The target was the Coenzyme Q-binding protein COQ10 START domain-containing protein from Streptomycetaceae.

Target sequence: MPRVEVDLPIAVPPEAAWAAVVDVEAFPACMDSVDSVTITRQTDDRHRTSAWAVRLKGSVLQWTEDEVIDPVARRFDFRQVTGDLGEFVGHWGVRTAPGGHSTVSLHVTFDIGIPLLADLLNPVAADALRENAAQMLSALEHRLLAATAPAPATAPAPATAASTAPAPAAAPAPAREAEEESDRV

Starting minibinder sequence: MKLSEVDFSGMTEKERNKVIAEILAPQFKEKFGDPNKVSKEEYLAYSRKMLRRAVIWMNAMLN

The two are predicted to dock like this:
Amino acid sequence: MPRVEVDLPIAVPPEAAWAAVVDVEAFPACMDSVDSVTITRQTDDRHRTSAWAVRLKGSVLQWTEDEVIDPVARRFDFRQVTGDLGEFVGHWGVRTAPGGHSTVSLHVTFDIGIPLLADLLNPVAADALRENAAQMLSALEHRLLAATAPAPATAPAPATAASTAPAPAAAPAPAREAEEESDRV
Amino acid sequence: MKLSEVDFSGMTEKERNKVIAEILAPQFKEKFGDPNKVSKEEYLAYSRKMLRRAVIWMNAMLN
């Protein structure tokens, strides 16, 4: 069965990269190819089912998948249950990289599920899926780098963090400021 | 007939889907043998699934 394996070093802490990887319902907002993701069932903190719609080379692929989330290993396994793919199984992963950075991985094993056409079309599907996977990781990078720009709480948001930023920091920091407390919960 | 031998230029989506279905017909025959000996519901479900998958990846090849 063909494999697509994409890895991207991202200059953010692994905890931040992991939170973004697990937050799949946010993918449509930052990934051009992802039309929708809906968590349709969550049986516990580590097991959920989601429905995906992804534009790929002029078609919209739709599927549902079962997901297993391991926050200790920072690994997010998925397997198609129903949908437009034949066989589709893989994982997201976040590894620590030098400098307290991350490497984010998306690895997929698949088959288009059309035996007569497999030799012709599996390579076509592999190329399309690889291109999409790379675009998804690049989009995560852009989202993460924008979110980890100098922290407002420790930014020397010029001593006047609450009152005057020379840039439009006040506006784009939904400032208010979102609660700085996310990492404590 | 091999898929790589078909010129899809100028075809409507309906025409393309018909050609794809004809190319897939041997696979349906191999899976089910005589189509008159399987449930109509099973045959239709399999053929619709295979045709949709074939259309998706043909579009990827042509784009």

No experiment stands behind the structures or binding outcomes described here; all are computed predictions.

The first design carried S4W+I23W+R53M. Binder Ser4 had grazed target Leu120, and binder Ile23 target Leu116 and Leu117. Arg53, in the binder's third helix, had hydrogen-bonded to the backbone of target Leu85 and rested against Ile114. The change was predicted to hurt binding, and the starting sequence remained the working design. No reliable bound arrangement emerged. Losing the arginine's contacts was a plausible cause, although either bulky tryptophan could have contributed.

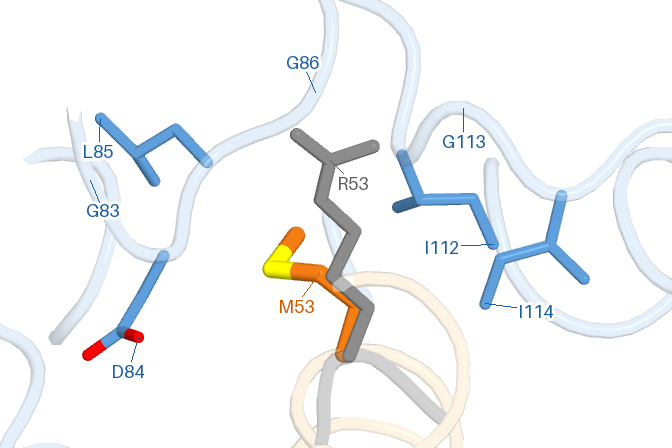
R53M is shown near target Asp84, Leu85 and Ile114, with the old side chain gray, the new one orange and target residues blue. In every panel, a dashed line is a polar contact in that particular model; the text follows the consensus of the predictions, so the two can differ.

I56K replaced a third-helix isoleucine that lay against target Ser59, Leu61 and Asp84. With it introduced, the predicted verdict was severe impairment. The binder could not be placed with confidence. Despite the nearby aspartate, lysine probably suited this site poorly, putting a charge where a branched hydrocarbon had covered target Leu61.

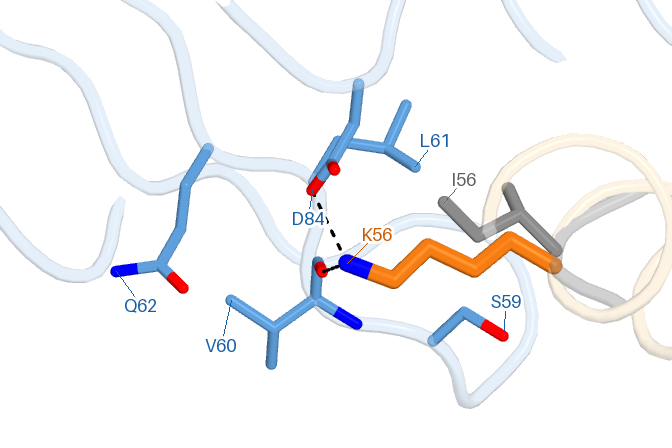
I56K is shown with target Ser59, Leu61 and Asp84.

R52A shortened a third-helix arginine that hydrogen-bonded to the backbone of target Val60 and lay against Asp84 in a salt bridge. Adding it was expected to make binding weaker. The resulting pose was uncertain, but alanine can supply neither the charge nor the side-chain hydrogen bond, which likely explained the loss.

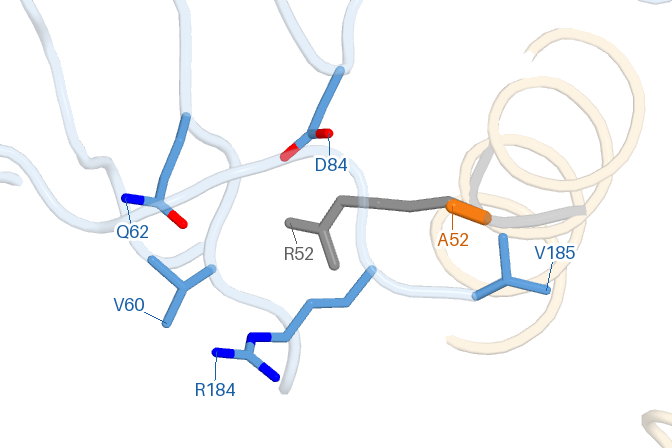
R52A is shown with target Val60, Gln62 and Asp84.

W57V altered a third-helix tryptophan seated among target Leu56, Leu61, Leu85, Ile112, Leu121, Ala125 and Leu129. Here the substitution sharply lowered predicted binding. No dependable complex was obtained. Valine is hydrophobic but far smaller than tryptophan, and presumably left much of this nonpolar pocket empty.

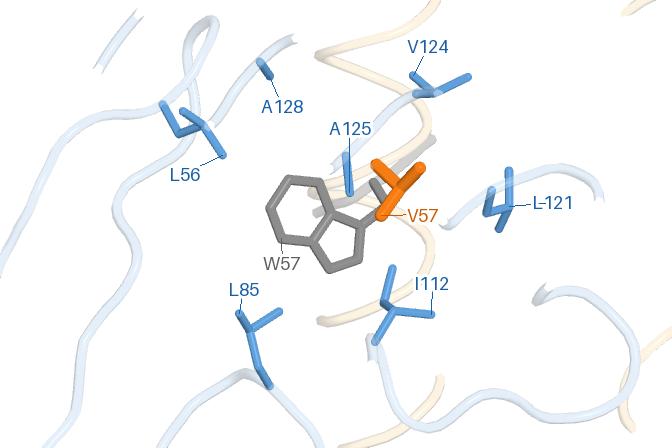
W57V is shown among target Leu56, Leu85, Ile112, Leu121 and Ala125.

R53Q+W57F+A60S changed the same tryptophan, the arginine that engaged target Leu85 and Ile114, and an alanine touching target Lys57. This variant of the working design was modelled as a much weaker binder. Its position on the target was unresolved. Phenylalanine may have underfilled the pocket, as inferred for valine, but its effect could not be separated from those of the other substitutions.

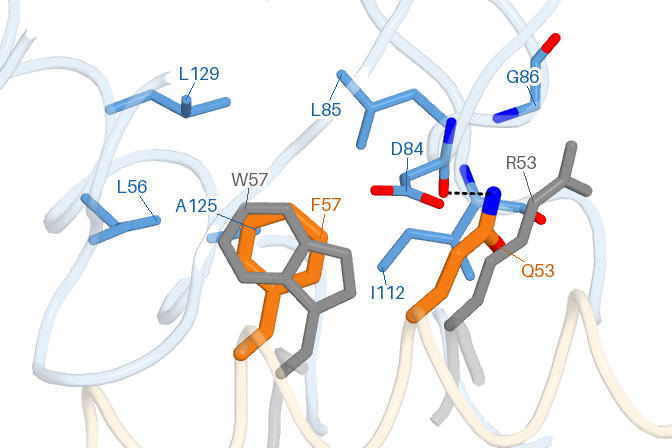
W57F and R53Q are shown with target Leu56, Asp84, Leu85 and Ile112.

L24A trimmed a first-helix leucine that contacted target Leu117. The prediction was that it weakened the interface. The variant had no well-defined pose. The leucine may have mattered by covering a hydrophobic part of the target, by supporting the binder's own fold, or both.

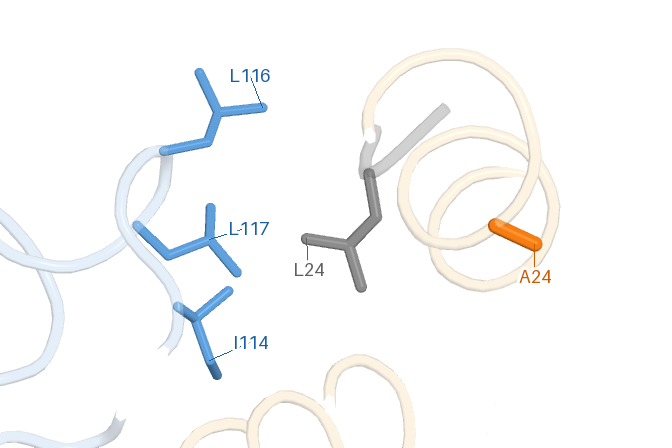
L24A is shown near target Ile114, Leu116 and Leu117, with the variant laid onto the earlier design's pose.

R52E+R53K+A54L altered consecutive third-helix residues. The arginines had engaged target Val60, Asp84, Leu85 and Ile114, while the alanine had only brushed Ile114 and Leu117. The change was computed to hurt binding greatly. New contacts could not be assigned. Glutamate would be expected to repel target Asp84, though the shorter lysine and bulkier leucine may also have been costly.

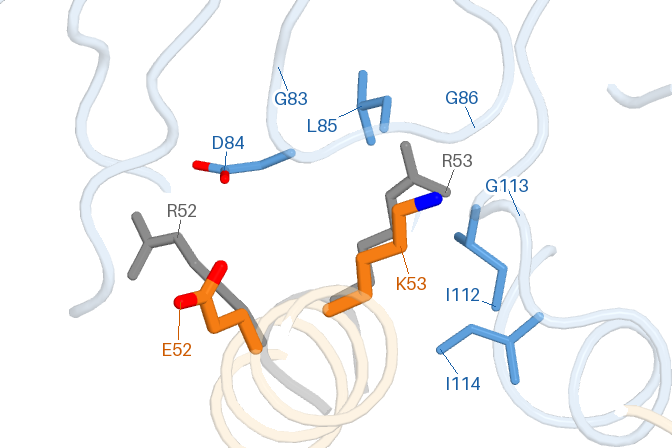
R53K and R52E are shown with target Gly83, Asp84, Leu85 and Ile114.

P35K replaced a binder loop proline that had no persistent contact with the target. The predicted verdict was improvement, and this became the working design. The lysine made no lasting contact either. Elsewhere, binder Phe28 gained contact with target Ile114, while binder Leu3 lost target Leu120, binder Trp57 lost target Leu85, and binder Gln27 lost its hydrogen bond to the backbone of target Leu116. These shifts did not readily explain the gain; releasing proline's backbone constraint may have let the helices settle differently.

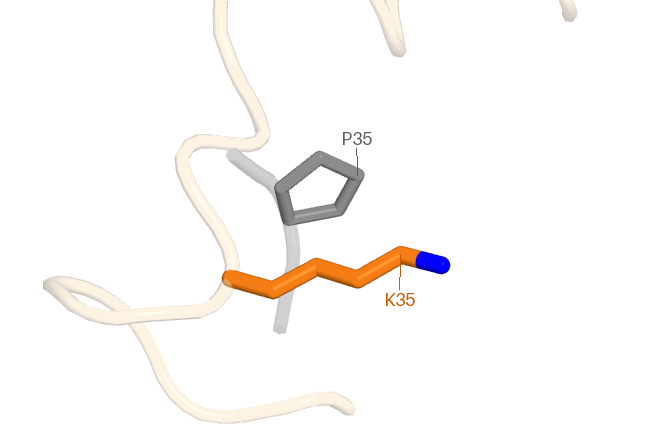
P35K is shown with no target residue close enough to be drawn.

S9D+F32Y+M50E changed a loop serine and a first-helix phenylalanine, neither in regular contact with the target, and a third-helix methionine that skimmed target Gly113 and Ile114. Adding the set was expected to make binding much weaker. No trustworthy pose resulted, and the old contacts offered little explanation. The added charges or the tyrosine hydroxyl might, in this combination, have disturbed the binder's fold.

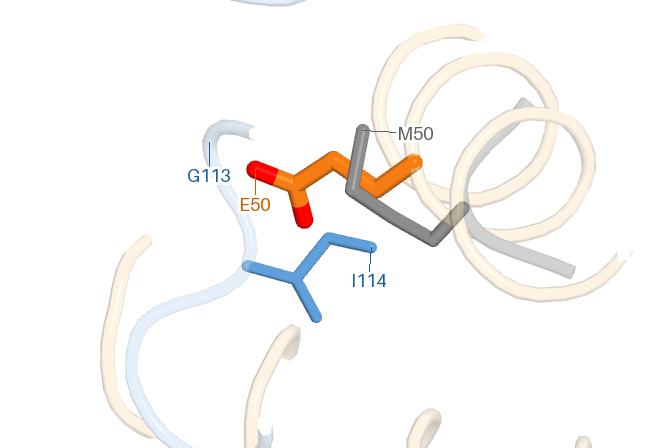
M50E is shown beside target Gly113 and Ile114.

Q27I replaced a first-helix glutamine that now only grazed target Leu116. Here the substitution lowered predicted binding. The isoleucine settled against target Pro115 and Leu116, and binder Leu3 and Trp57 regained target Leu120 and Leu85, respectively, but binder Phe28 lost target Ile114. The added hydrophobic contact may have drawn the binder back toward its earlier, less favorable seating.

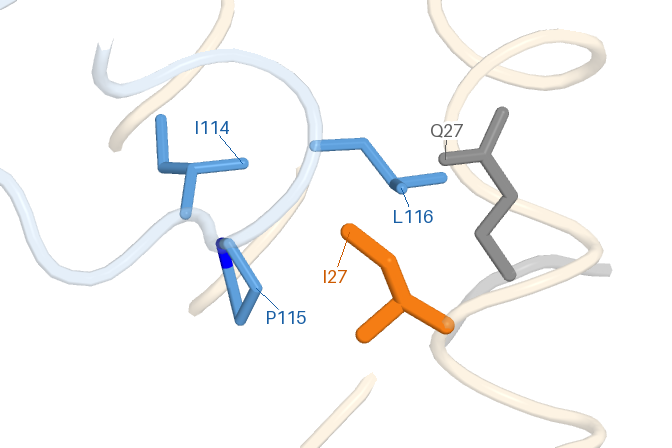
Q27I is shown with target Ile114, Pro115 and Leu116, with the old binder laid onto the new pose.

A25S+Y46F+M50E changed a first-helix alanine and a loop tyrosine, both without sustained target contact, together with the methionine bordering target Gly113 and Ile114. The variant was modelled as a stronger binder and became the working design. Binder Phe46 lay against target Ile114 and Leu117, Glu50 lightly touched target Gly113, Ile114 and Pro115, and Ser25 made no stable contact. Binder Phe32 gained target Leu120, and binder Val38 gained target Leu116 and Leu117, whereas binder Phe28 and Met61 lost target Ile114 and Leu120, respectively. Removing the tyrosine hydroxyl plausibly let the binder reseat on this nonpolar ridge, although no substitution was tested alone. M50E had now appeared in both a loss and a gain, so the accompanying substitutions evidently mattered.

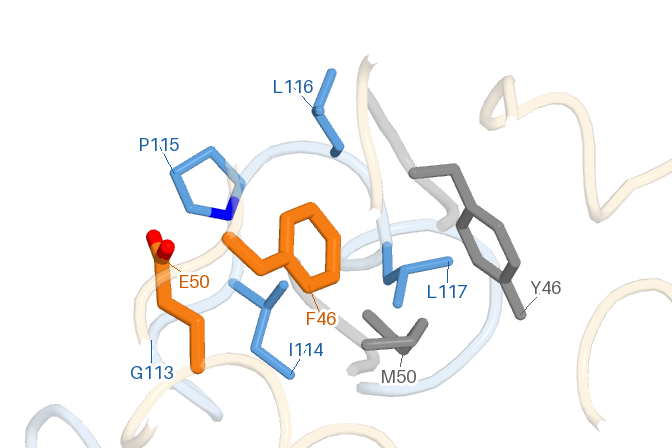
Y46F and M50E are shown along target Gly113 to Leu117, with the old binder laid onto the new pose.

A54M enlarged a third-helix alanine in marginal contact with target Ile114, Leu117 and Leu121. The prediction was that it greatly weakened the interface. The methionine reached target Leu117, and binder Trp57 regained target Leu85, so the contacts alone did not explain the loss. A large side chain may have crowded the neighboring packing, consistent with the earlier design containing A54L.

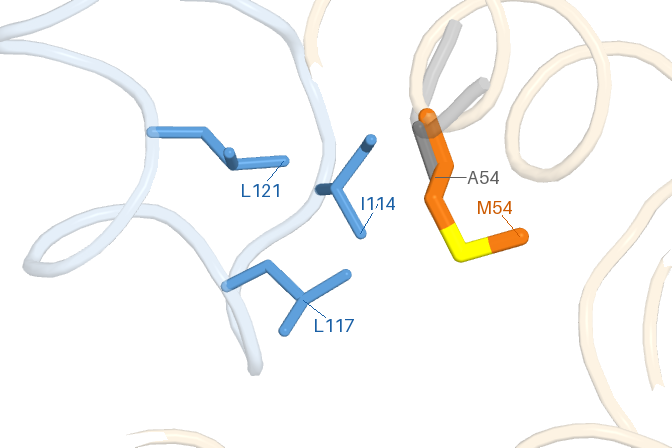
A54M is shown with target Ile114, Leu117 and Leu121.

K35R+F46S+N59D altered the loop lysine that now brushed target Leu120, the phenylalanine on target Ile114 and Leu117, and a third-helix asparagine hydrogen-bonded to target Ser59. The change was predicted to hurt binding severely. The bound geometry was uncertain. Loss of the aromatic ring was a likely contributor, but aspartate also removed a hydrogen-bond donor, and the effects were not separable.

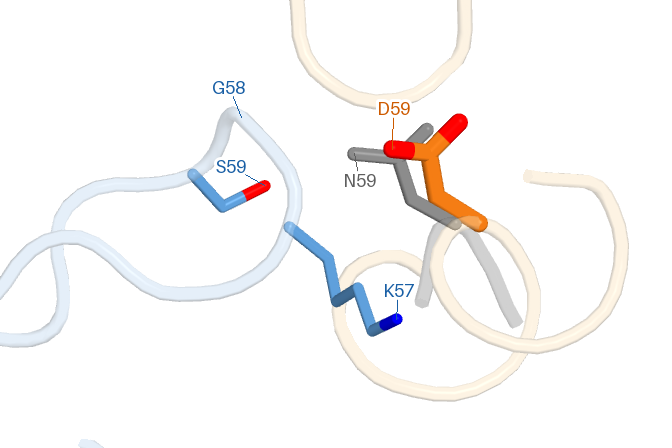
N59D is shown beside target Lys57, Gly58 and Ser59.

E50Q neutralized the third-helix glutamate at the edge of target Gly113, Ile114 and Pro115. With it introduced, the computed verdict was strong impairment. Glutamine kept the same faint contacts. Binder Met61 gained target Leu120 and Leu121, but binder Val38 lost target Leu116 and Leu117, and binder Glu42 lost target Leu116. The negative charge therefore seemed to act indirectly, perhaps by holding this part of the binder in a shape that fitted the ridge.

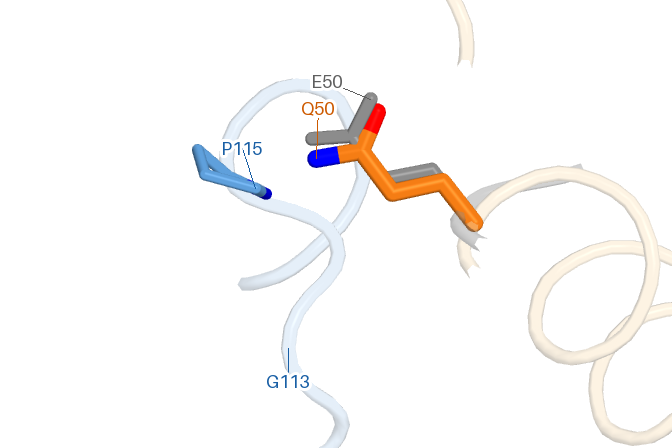
E50Q is shown near target Gly113 and Pro115.

Y43Q+F46E+R53K replaced a second-helix tyrosine that skimmed target Leu117, the phenylalanine on target Ile114 and Leu117, and binder Arg53. That arginine now hydrogen-bonded to the backbone of target Gly83, Asp84 and Leu85 and lay against Asp84 and Ile114. Adding the set was expected to make binding far weaker. No convincing placement was found. Polar side chains probably suited the nonpolar ridge poorly, and lysine may have been unable to reproduce the arginine's spread of hydrogen bonds, but none of the three could be singled out.

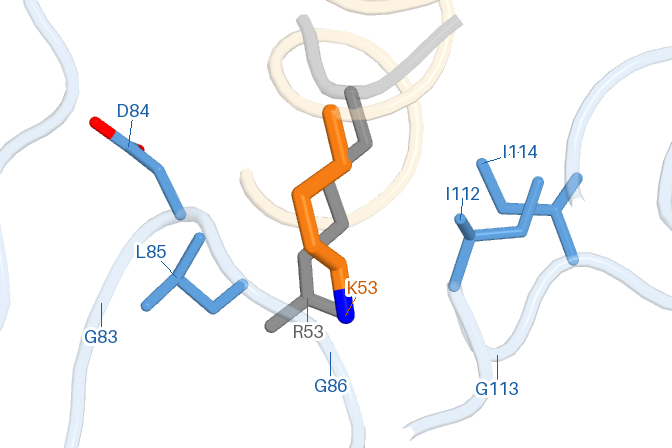
R53K is shown with target Gly83, Asp84, Leu85 and Ile114.

F32V shrank a first-helix phenylalanine that rested on target Leu120. Here the substitution kept predicted binding roughly steady, and it was not carried forward. Valine preserved that contact, suggesting that a smaller hydrophobic residue sufficed at this site. Binder Arg53 lost its hydrogen bonds to the backbone of target Asp84 and Leu85, without an evident net cost.

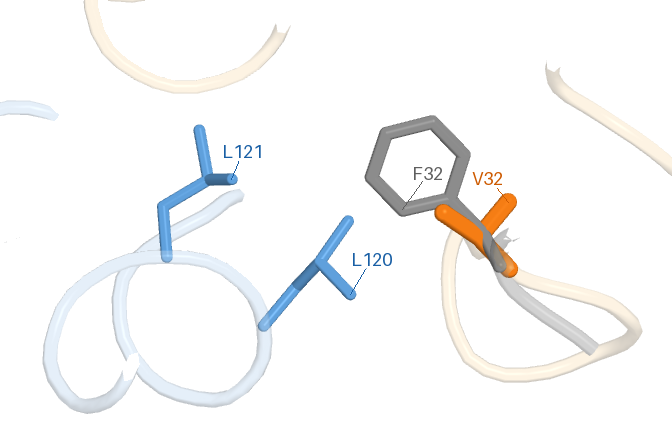
F32V is shown with target Leu120 and Leu121.

Y43F removed the hydroxyl from the second-helix tyrosine that only just reached target Leu117. This variant was modelled as a stronger binder and became the working design. The phenylalanine sat squarely against target Leu117. Without a polar group to keep solvated, the ring could probably approach the leucine more closely, as had been inferred for Y46F.

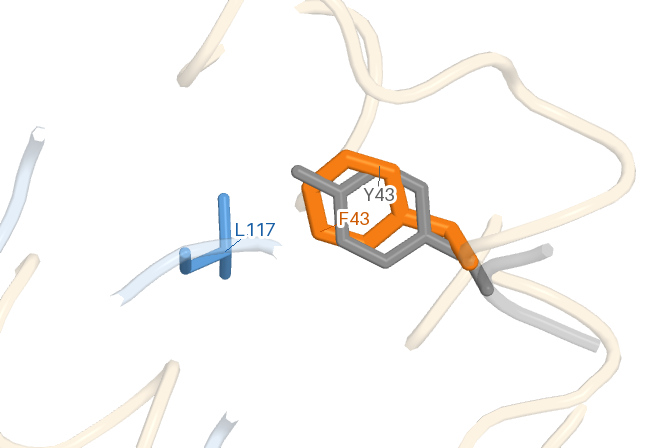
Y43F is shown beside target Leu117.

A60K lengthened the third-helix alanine that touched target Lys57. The prediction was that it severely weakened the interface. The complex was poorly defined. A lysine there would likely have crowded a close contact and placed a positive charge next to that of the target lysine.

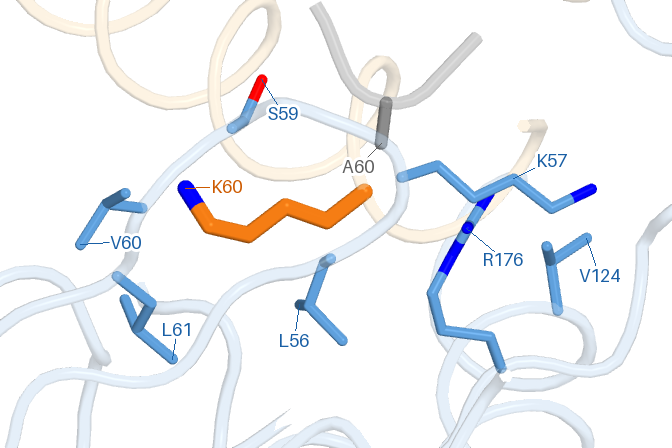
A60K is shown with target Leu56, Lys57, Ser59 and Val124.

The best design overall carried A25S+P35K+Y43F+Y46F+M50E. It was predicted to bind far better than the starting minibinder, and its interface was modelled with confidence.

Final minibinder sequence: MKLSEVDFSGMTEKERNKVIAEILSPQFKEKFGDKNKVSKEEFLAFSRKELRRAVIWMNAMLN

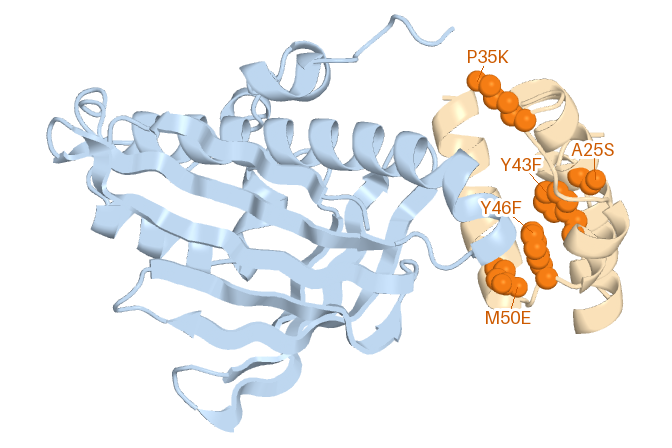
The whole final complex is shown with the target pale blue, the binder pale orange and the side chains that differ from the start as orange spheres.

The predictions favored a binder anchored through its third helix. Binder Trp57 filled the pocket formed by target Leu56, Leu61, Ile112, Leu121 and Ala125, with the hydrophobic binder Ile56 beside it. Arginine was favored at binder positions 52 and 53, the first for a salt bridge to target Asp84 and the second for hydrogen bonds to the target's loop backbones, although Arg53 was never replaced alone. Along the ridge of target Ile114, Leu116, Leu117, Leu120 and Leu121, the predictions favored nonpolar cover, supplied by binder Phe28, Phe32, Val38, Phe43 and Phe46. Phenylalanine outperformed tyrosine at binder position 43, and possibly at 46, while valine served about equally at 32. Lysine was preferred to proline at binder position 35, and glutamate to glutamine at 50, both apparently for indirect reasons. The changes to avoid, on these predictions, were shrinking binder Leu24, Arg52 or Trp57, putting a positive charge at position 56, exchanging Gln27 for isoleucine, and placing bulky side chains where binder Ala54 and Ala60 approached the target.